Reshaping a nanobody interface with an Aeromicrobium DUF2188 protein

The starting design is a nanobody that sits against the strands and adjoining loops of its target, a DUF2188 domain-containing protein from Aeromicrobium (the sequence may be just one domain). Every structure and outcome here comes from computation, not from measurement.

Target: MHDAVPAPSDEVETYPRHGLWHNRLIASDGGFLGTHTTRDEAVAAGRDEARWRRVPHVVREVDGSTQRRILDDA

Starting nanobody: DVQLVESGGGLVQAGGSLGLSCAASGTISKNNLMGWYRQAPGKQREMVATSVNGDRTIYADSAKGRFTISRDNAKNTVYLQMNSLKPEDTAVYYCNYLSFSGYVEPKDYWGQGTQVTVSS

The two are predicted to dock like this:
């Protein structure tokens, strides 16, 4: 049973590394969430994880810049 | 700090087999990813096979059906069994260890590489 409220700095990050795309939970008990061969699959999975966990979703681009997505406005 | 020791490279005839190993030592994280990459002359380094926490494996299309990654968690060692080798598999093969936990940025470590040469 997970009753804890996320810390303000907790987030899910999607990022590229050496030809793969990864999701990680940035939190005190954080770690790998998944690995994918394409950005689109990784972003979709990371968005779902972030929504379930009620934390921001951050996507780090190949050039090191980041996009922050907290809500889906579609 | 993590140190990686690779072994198993060499010269083999086309159609042959070769096994690589990579042992990780030092500060081993609970959550990590170990894998094999390769770089042929004049080409970019590419993923060959990856073991995610020992639960899931990912293979490049060029490796599927011919290469098998496996992992011994007790020894923190990853293996790559390469079968049906082709001259196109000639490359330096690198072991990669990627770790992170908590708020720490992901950090990867690389071995020095082991040469695999497949003669026709």
């Amino acid at each position: 049973m997970h009753d804890a409220v996320p810390a303000p700095s907790d987030e899910v990050e999607t990022y590229p590394r050496h030809g793969l795309w990864h999701n990680r939970l940035i939190a005190s008990d954080g770690g790998f969430l998944g690995t994918h061969t394409t950005r689109d699959e990784a972003v979709a999975a990371g968005r779902d994880e972030a929504r379930w966990r009620r934390v921001p979703h951050v996507v780090r681009e190949v050039d090191g810049s980041t996009q922050r997505r907290i809500l889906d406005d579609a | 700090d993590v140190q990686l020791v690779e072994s198993g490279g060499g010269l083999v005839q086309a159609g042959g087999s070769l096994g690589l190993s990579c042992a990780a030592s030092g500060t081993i994280s609970k959550n990590n990813l170990m894998g094999w990459y390769r770089q042929a002359p004049g080409k970019q380094r590419e993923m060959v096979a990856t073991s995610v926490n020992g639960d899931r494996t990912i293979y490049a299309d060029s490796a599927k059906g011919r290469f098998t990654i496996s992992r011994d968690n007790a020894k923190n060692t990853v293996y790559l069994q390469m079968n049906s080798l082709k001259p196109e598999d000639t490359a330096v093969y690198y072991c990669n260890y990627l770790s992170f936990s908590g708020y720490v940025e992901p950090k990867d470590y690389w071995g020095q590489g082991t040469q695999v040469t497949v003669s026709s």

Numbering runs sequentially along each chain and follows no antibody scheme. The binder's CDR3 loop lies across target Y15, R17, R24 and the stretch from I26 to F32. CDR1 meets target F32, CDR2 reaches L20 and T35, and the framework rests against H18 and L20. Each trial makes its replacements in the running best, initially this design, and is compared with it.

Trial 1 makes two CDR3 replacements, L to M at position 98 and E to D at position 105. L98 packs against target R17, while E105 forms salt bridges with target R24 and R60. Predicted binding is essentially unchanged, and neither is kept. M98 adds contact with target H22, while the shorter D105 holds only R24, and binder G102 loses its backbone hydrogen bond to target G30. These effects may offset one another.

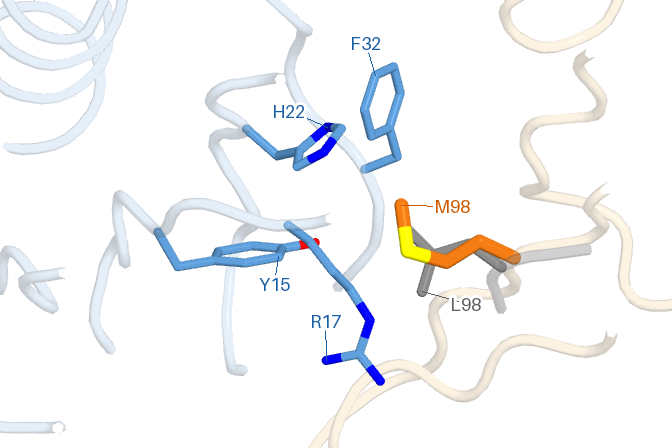
L to M at position 98 near target Y15, R17, H22 and F32, with the old side chain gray, the new one orange and target residues blue. Dashes in these pictures mark polar contacts in a single prediction; the text follows the consensus of the predictions, so the two can differ.

Trial 2 changes R to F at position 56 in CDR2, where the arginine donates a hydrogen bond to the backbone of target T35. The replacement is computed to be about neutral and is set aside. F56 makes no lasting contact, so that hydrogen bond probably contributes little.

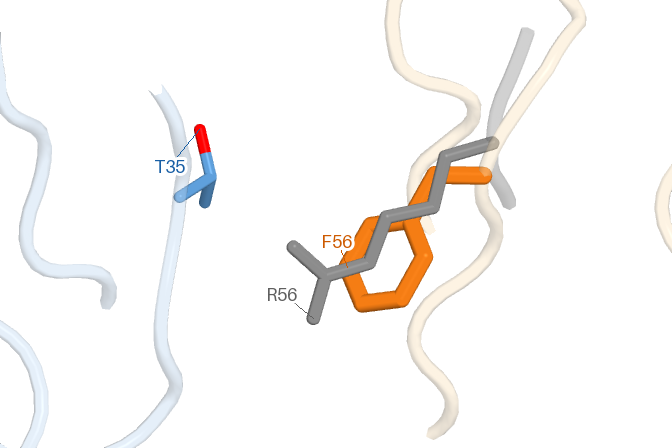
R to F at position 56, beside target T35.

Trial 3 combines I to T at position 58 with D to V at position 108. I58, in CDR2, lies against target T35. D108, in CDR3, forms a salt bridge with target R17 and a hydrogen bond with H18. The pair is a predicted loss and is dropped. The variant cannot be placed reliably on the target, and either replacement could be responsible.

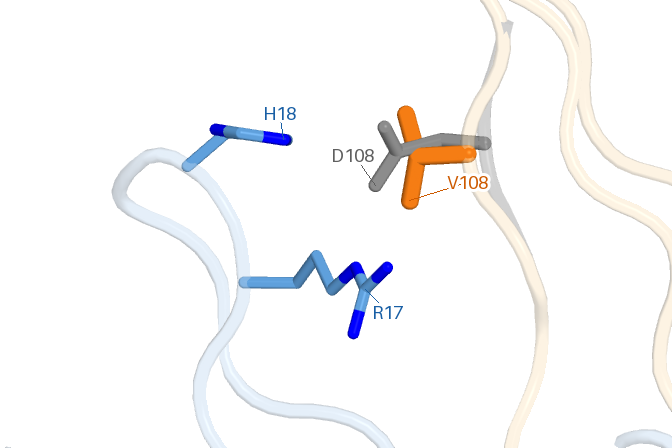
D to V at position 108 near target R17 and H18, with the variant laid onto the earlier design's pose.

Trial 4 changes only D to F at position 108, putting an aromatic ring where the carboxylate meets target R17 and H18. This variant is predicted to bind more weakly and is discarded. Again its placement is uncertain, but the single replacement suggests that the negative charge beside R17 helps locate the binder.

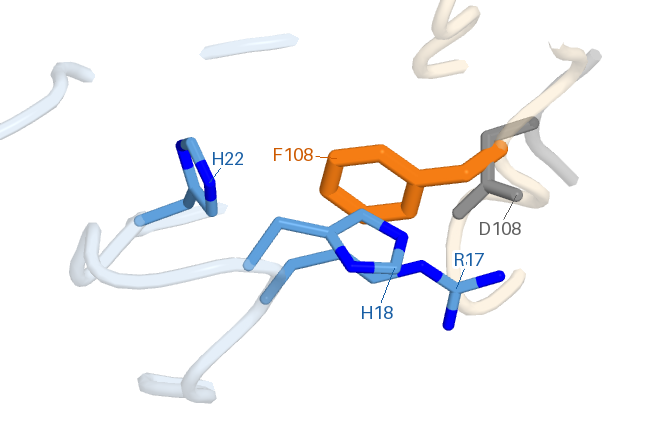
D to F at position 108 near target R17, H18 and H22, overlaid on the earlier design's pose.

Trial 5 changes F to V at position 100, where the CDR3 phenylalanine lies against target Y15, R24, G31 and F32. The replacement is computed to be favorable and enters the running best. V100 gives up Y15 but keeps the rest, and binder Y103 shifts from target S9 to P8. A smaller hydrophobic side chain may let the loop settle more comfortably.

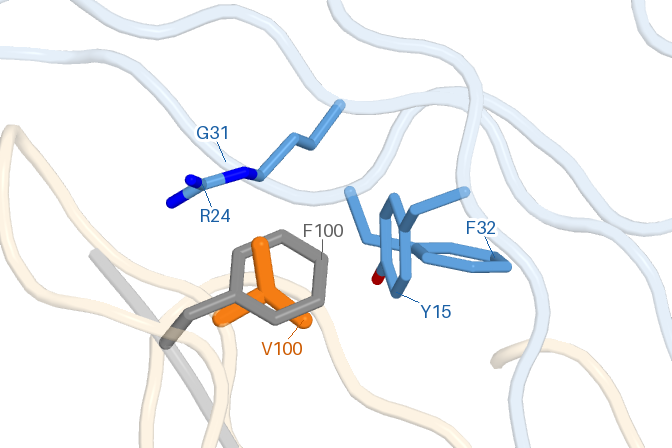
F to V at position 100, among target Y15, R24, G31 and F32.

Trial 6 changes K to T at position 107, a CDR3 residue that only grazes target R17. Predicted binding stays about level, so the lysine remains. T107 is just as peripheral, which probably explains why removing a positive charge near an arginine matters so little.

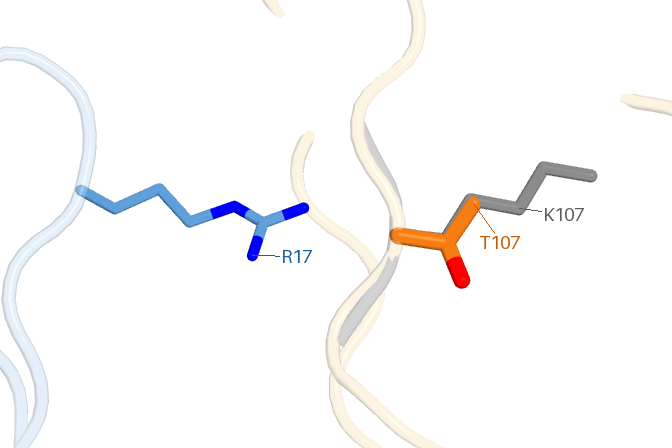
K to T at position 107, near target R17.

Trial 7 changes Y to R at position 103. This CDR3 tyrosine covers target P8, I26, A27 and S28 and hydrogen bonds to D10 and the S28 backbone. There is no clear predicted gain or loss, and Y103 stays. The arginine still lies along I26 and A27, while forming a salt bridge with D10 and hydrogen bonds with S9. Its long stem and polar tip apparently substitute for the ring and hydroxyl.

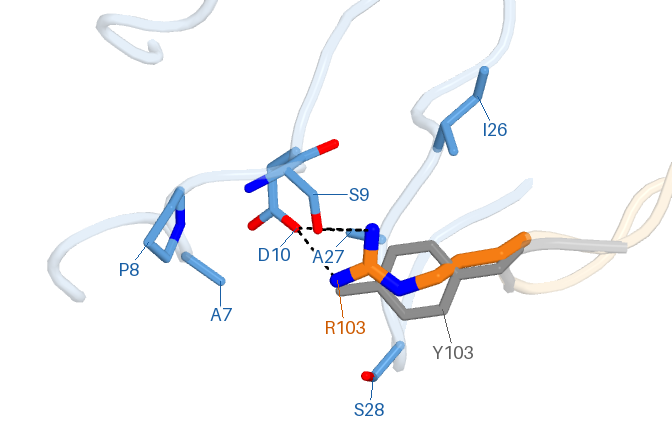
Y to R at position 103, with target A7 to D10 and I26 to S28.

Trial 8 changes E to P at position 105, where the glutamate pairs with target R24 and R60. Predicted binding is reduced, and the proline is not kept. P105 merely brushes R24. Losing both salt bridges is the likely cause, although proline also restricts the backbone. Aspartate, tolerated in trial 1 alongside M98, at least preserves the charge.

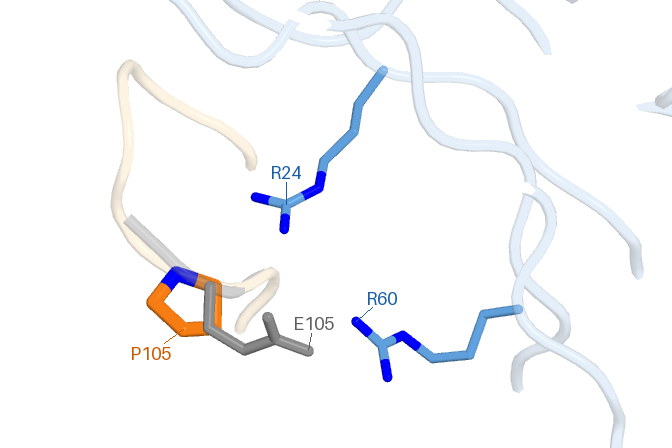
E to P at position 105, facing target R24 and R60.

Trial 9 changes L to I at position 98, where the leucine now touches target R17 and H22. The result is computed to be neutral, and L98 stays. I98 retains only R17, while CDR2 picks up contacts with target F32, T35 and T37. Rearranging an aliphatic side chain here seems to offer little.

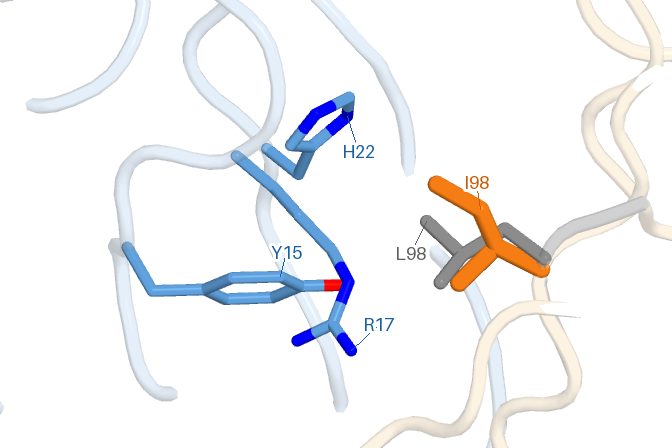
L to I at position 98, near target Y15, R17 and H22.

Trial 10 pairs L to H at position 98 with V to L at position 100. L98 contacts target R17 and H22, and V100 contacts target R24, G31 and F32. Together they give a predicted gain, and both are carried forward. L100 keeps the valine's partners, while H98 lies against R17 and Y15 and hydrogen bonds to the latter. That bond is a plausible source of the gain, but this trial cannot separate the two replacements.

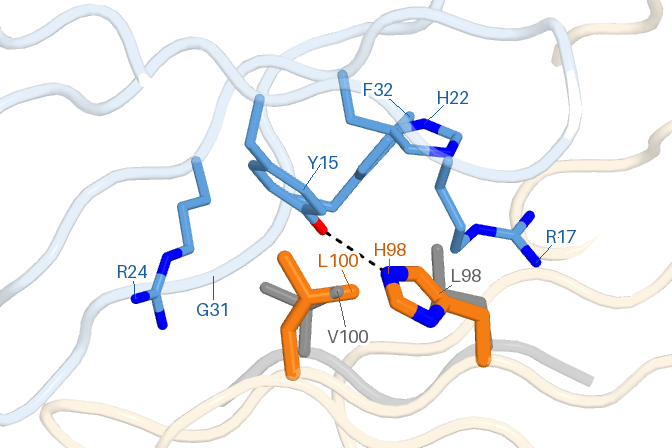
L to H at position 98 and V to L at position 100, with target Y15, R17, H22, R24, G31 and F32.

Trial 11 tries E to P at position 105 in this new setting, where the glutamate still bridges target R24 and R60. The replacement is computed to be unfavorable, and E105 remains. Proline again scarcely reaches R24, suggesting that the changes nearby do not relieve the need for an acid.

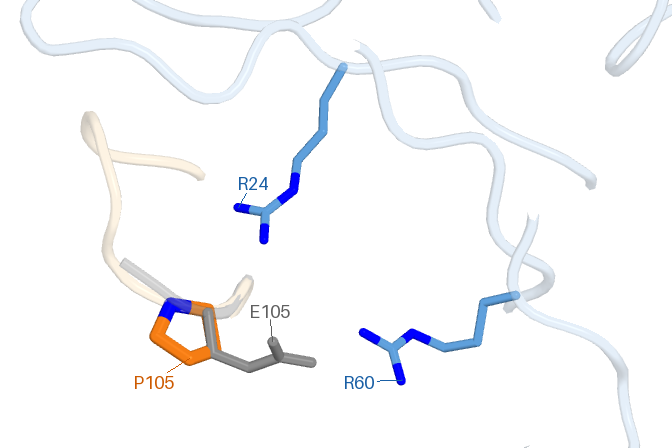
E to P at position 105, beside target R24 and R60.

Trial 12 changes Y to L at position 103, where the tyrosine rests on target S9, I26, A27 and S28 and hydrogen bonds to D10. This is a large predicted loss, and the tyrosine is retained. L103 touches only A27 and S28. Unlike tyrosine and arginine, leucine seems too short to reach I26 here, and it has no polar group for D10.

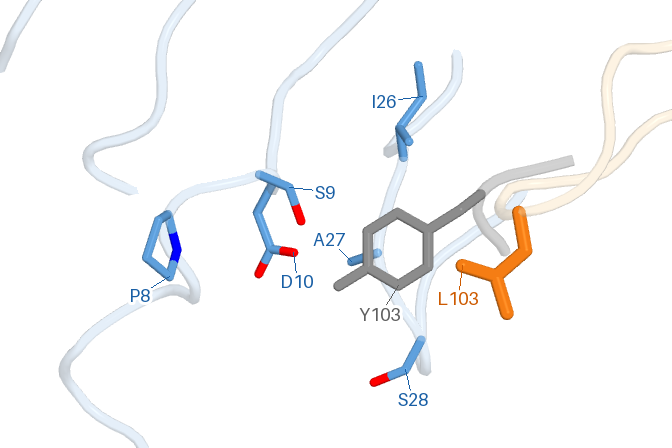
Y to L at position 103, with target P8 to D10 and I26 to S28.

Trial 13 changes L to P at position 33, where the CDR1 leucine leans on target F32. The variant is predicted to bind more tightly and becomes the running best. P33 has the same partner, so its own contacts do not explain the gain. Elsewhere, binder H98 reaches target H22, and the P106 backbone takes over from binder N96 in hydrogen bonding to target R17. Proline may stiffen CDR1 and help seat the neighboring CDR3.

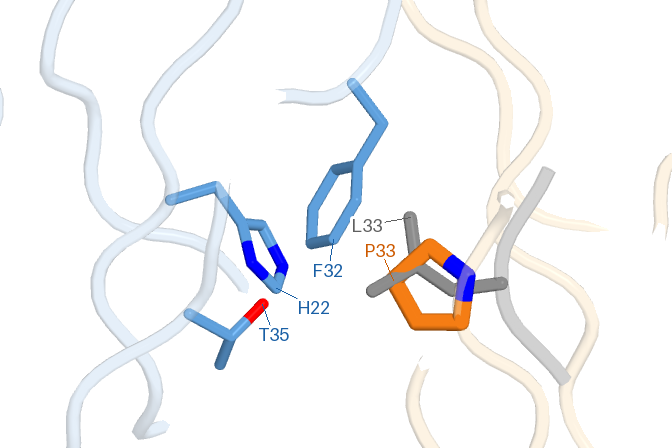
L to P at position 33, near target H22, F32 and T35.

Trial 14 combines N to D at position 31 with D to Q at position 108. N31, in CDR1, only skims target F32, while D108 holds its salt bridge with target R17. Predicted binding is greatly reduced, and both are dropped. No dependable binding geometry emerges. Losing the charge at 108 would fit trials 3 and 4, but D31 may also contribute.

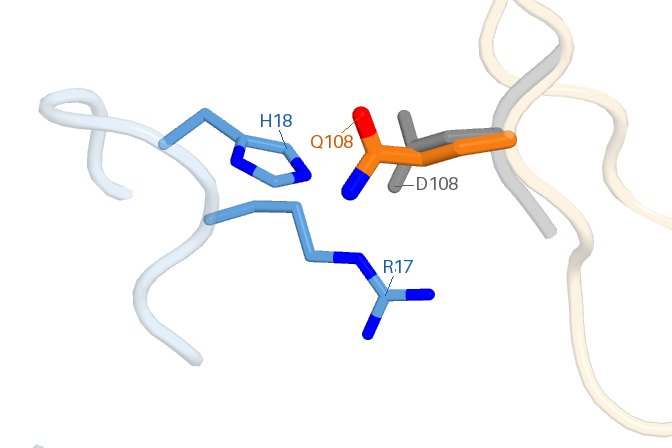
D to Q at position 108 near target R17 and H18, with the variant placed on the earlier design's pose.

Trial 15 changes L to F at position 100, restoring the original residue where leucine meets target R24, G31 and F32. The variant is predicted to bind more weakly, so L100 stays. F100 keeps those partners and adds target L25 and G30, yet wider contact need not mean better fit. With trial 5, this suggests that the ring is too bulky for the site.

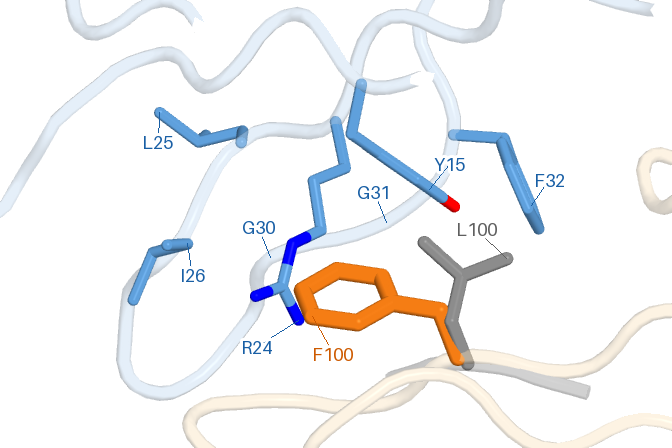
L to F at position 100, among target Y15, R24 to I26 and G30 to F32.

Trial 16 changes H to Y at position 98. The histidine hydrogen bonds to target Y15 and nestles against Y15, R17 and H22. The outcome is a predicted loss, and H98 is kept. Y98 preserves the hydrogen bond but leaves H22, while binder V104 loses its backbone bond to target R24 and E105 loses both salt bridges. The larger ring probably displaces the far part of the loop.

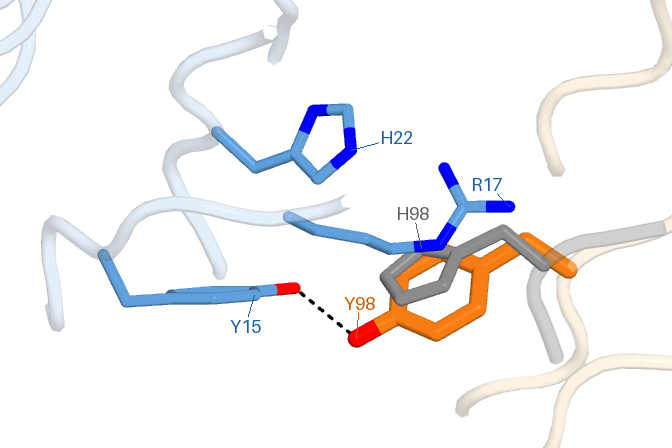
H to Y at position 98, with target Y15, R17 and H22.

Trial 17 changes H to L at position 98, returning the starting residue to the spot between target Y15, R17 and H22. This is computed to be strongly unfavorable and is discarded. L98 touches R17 and H22 but neither packs against Y15 nor bonds to it. The single replacement shows that histidine matters in this design, probably because it engages Y15 without tyrosine's bulk.

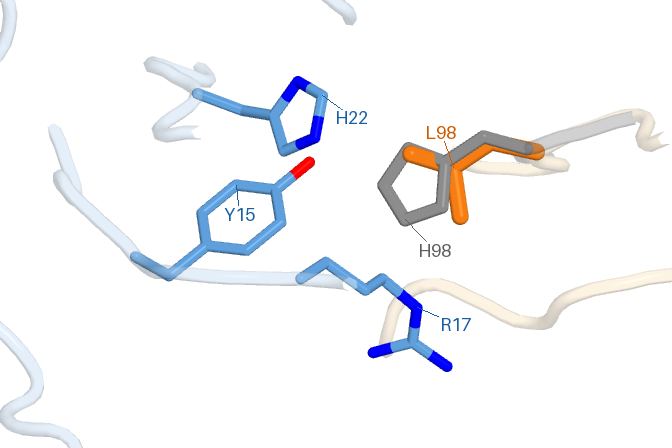
H to L at position 98, beside target Y15, R17 and H22.

Trial 18 combines H to L at position 98 with L to F at position 100, altering the residues that meet target Y15, R17 and H22 and target R24, G31 and F32, respectively. The pair gives a large predicted loss and is not kept. L98 again misses Y15, and F100 spreads onto target L25. Restoring both original residues together evidently does not rescue either.

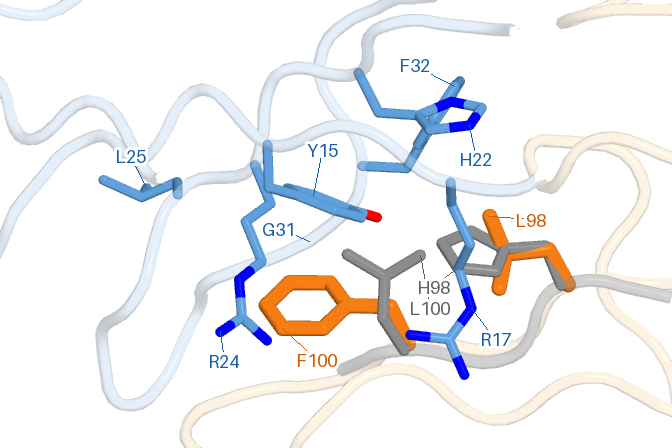
H to L at position 98 and L to F at position 100, with target Y15, R17, H22, R24, L25, G31 and F32.

The best design overall is that of trial 13, carrying L to P at position 33, L to H at position 98 and F to L at position 100. It is predicted to bind far more tightly than the start, though confidence in its modelled interface is only moderate.

Final nanobody: DVQLVESGGGLVQAGGSLGLSCAASGTISKNNPMGWYRQAPGKQREMVATSVNGDRTIYADSAKGRFTISRDNAKNTVYLQMNSLKPEDTAVYYCNYHSLSGYVEPKDYWGQGTQVTVSS

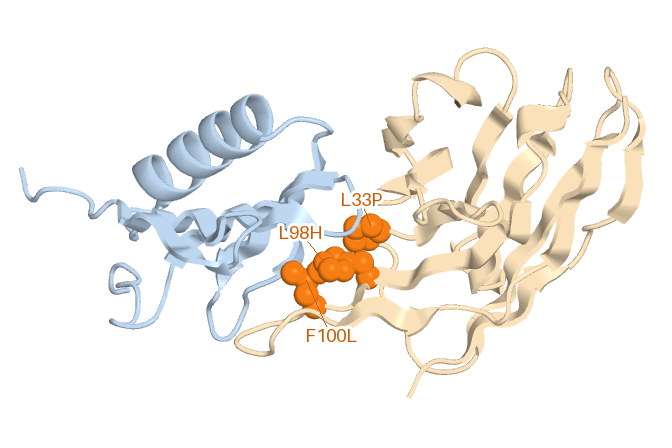
The final complex, with the target pale blue, the binder pale orange and side chains that differ from the start as orange spheres.

Against this target, the predictions favor a binder whose CDR3 carries most of the interface. Position 98 does best with histidine, a compact polar ring that bonds to target Y15. Position 100 suits an aliphatic residue, valine or leucine, against target R24, G31 and F32. Position 103 wants a long side chain with a polar tip, tyrosine or arginine, spanning target I26 and D10. Acids are favored at 105, facing target R24 and R60, and at 108, facing target R17. In CDR1, proline is preferred to leucine at 33, beside target F32, while positions 56 and 107 tolerate the replacements tried. The predictions argue against removing either acid, against large aromatic rings at 98 or 100, and against leucine at 98 or 103.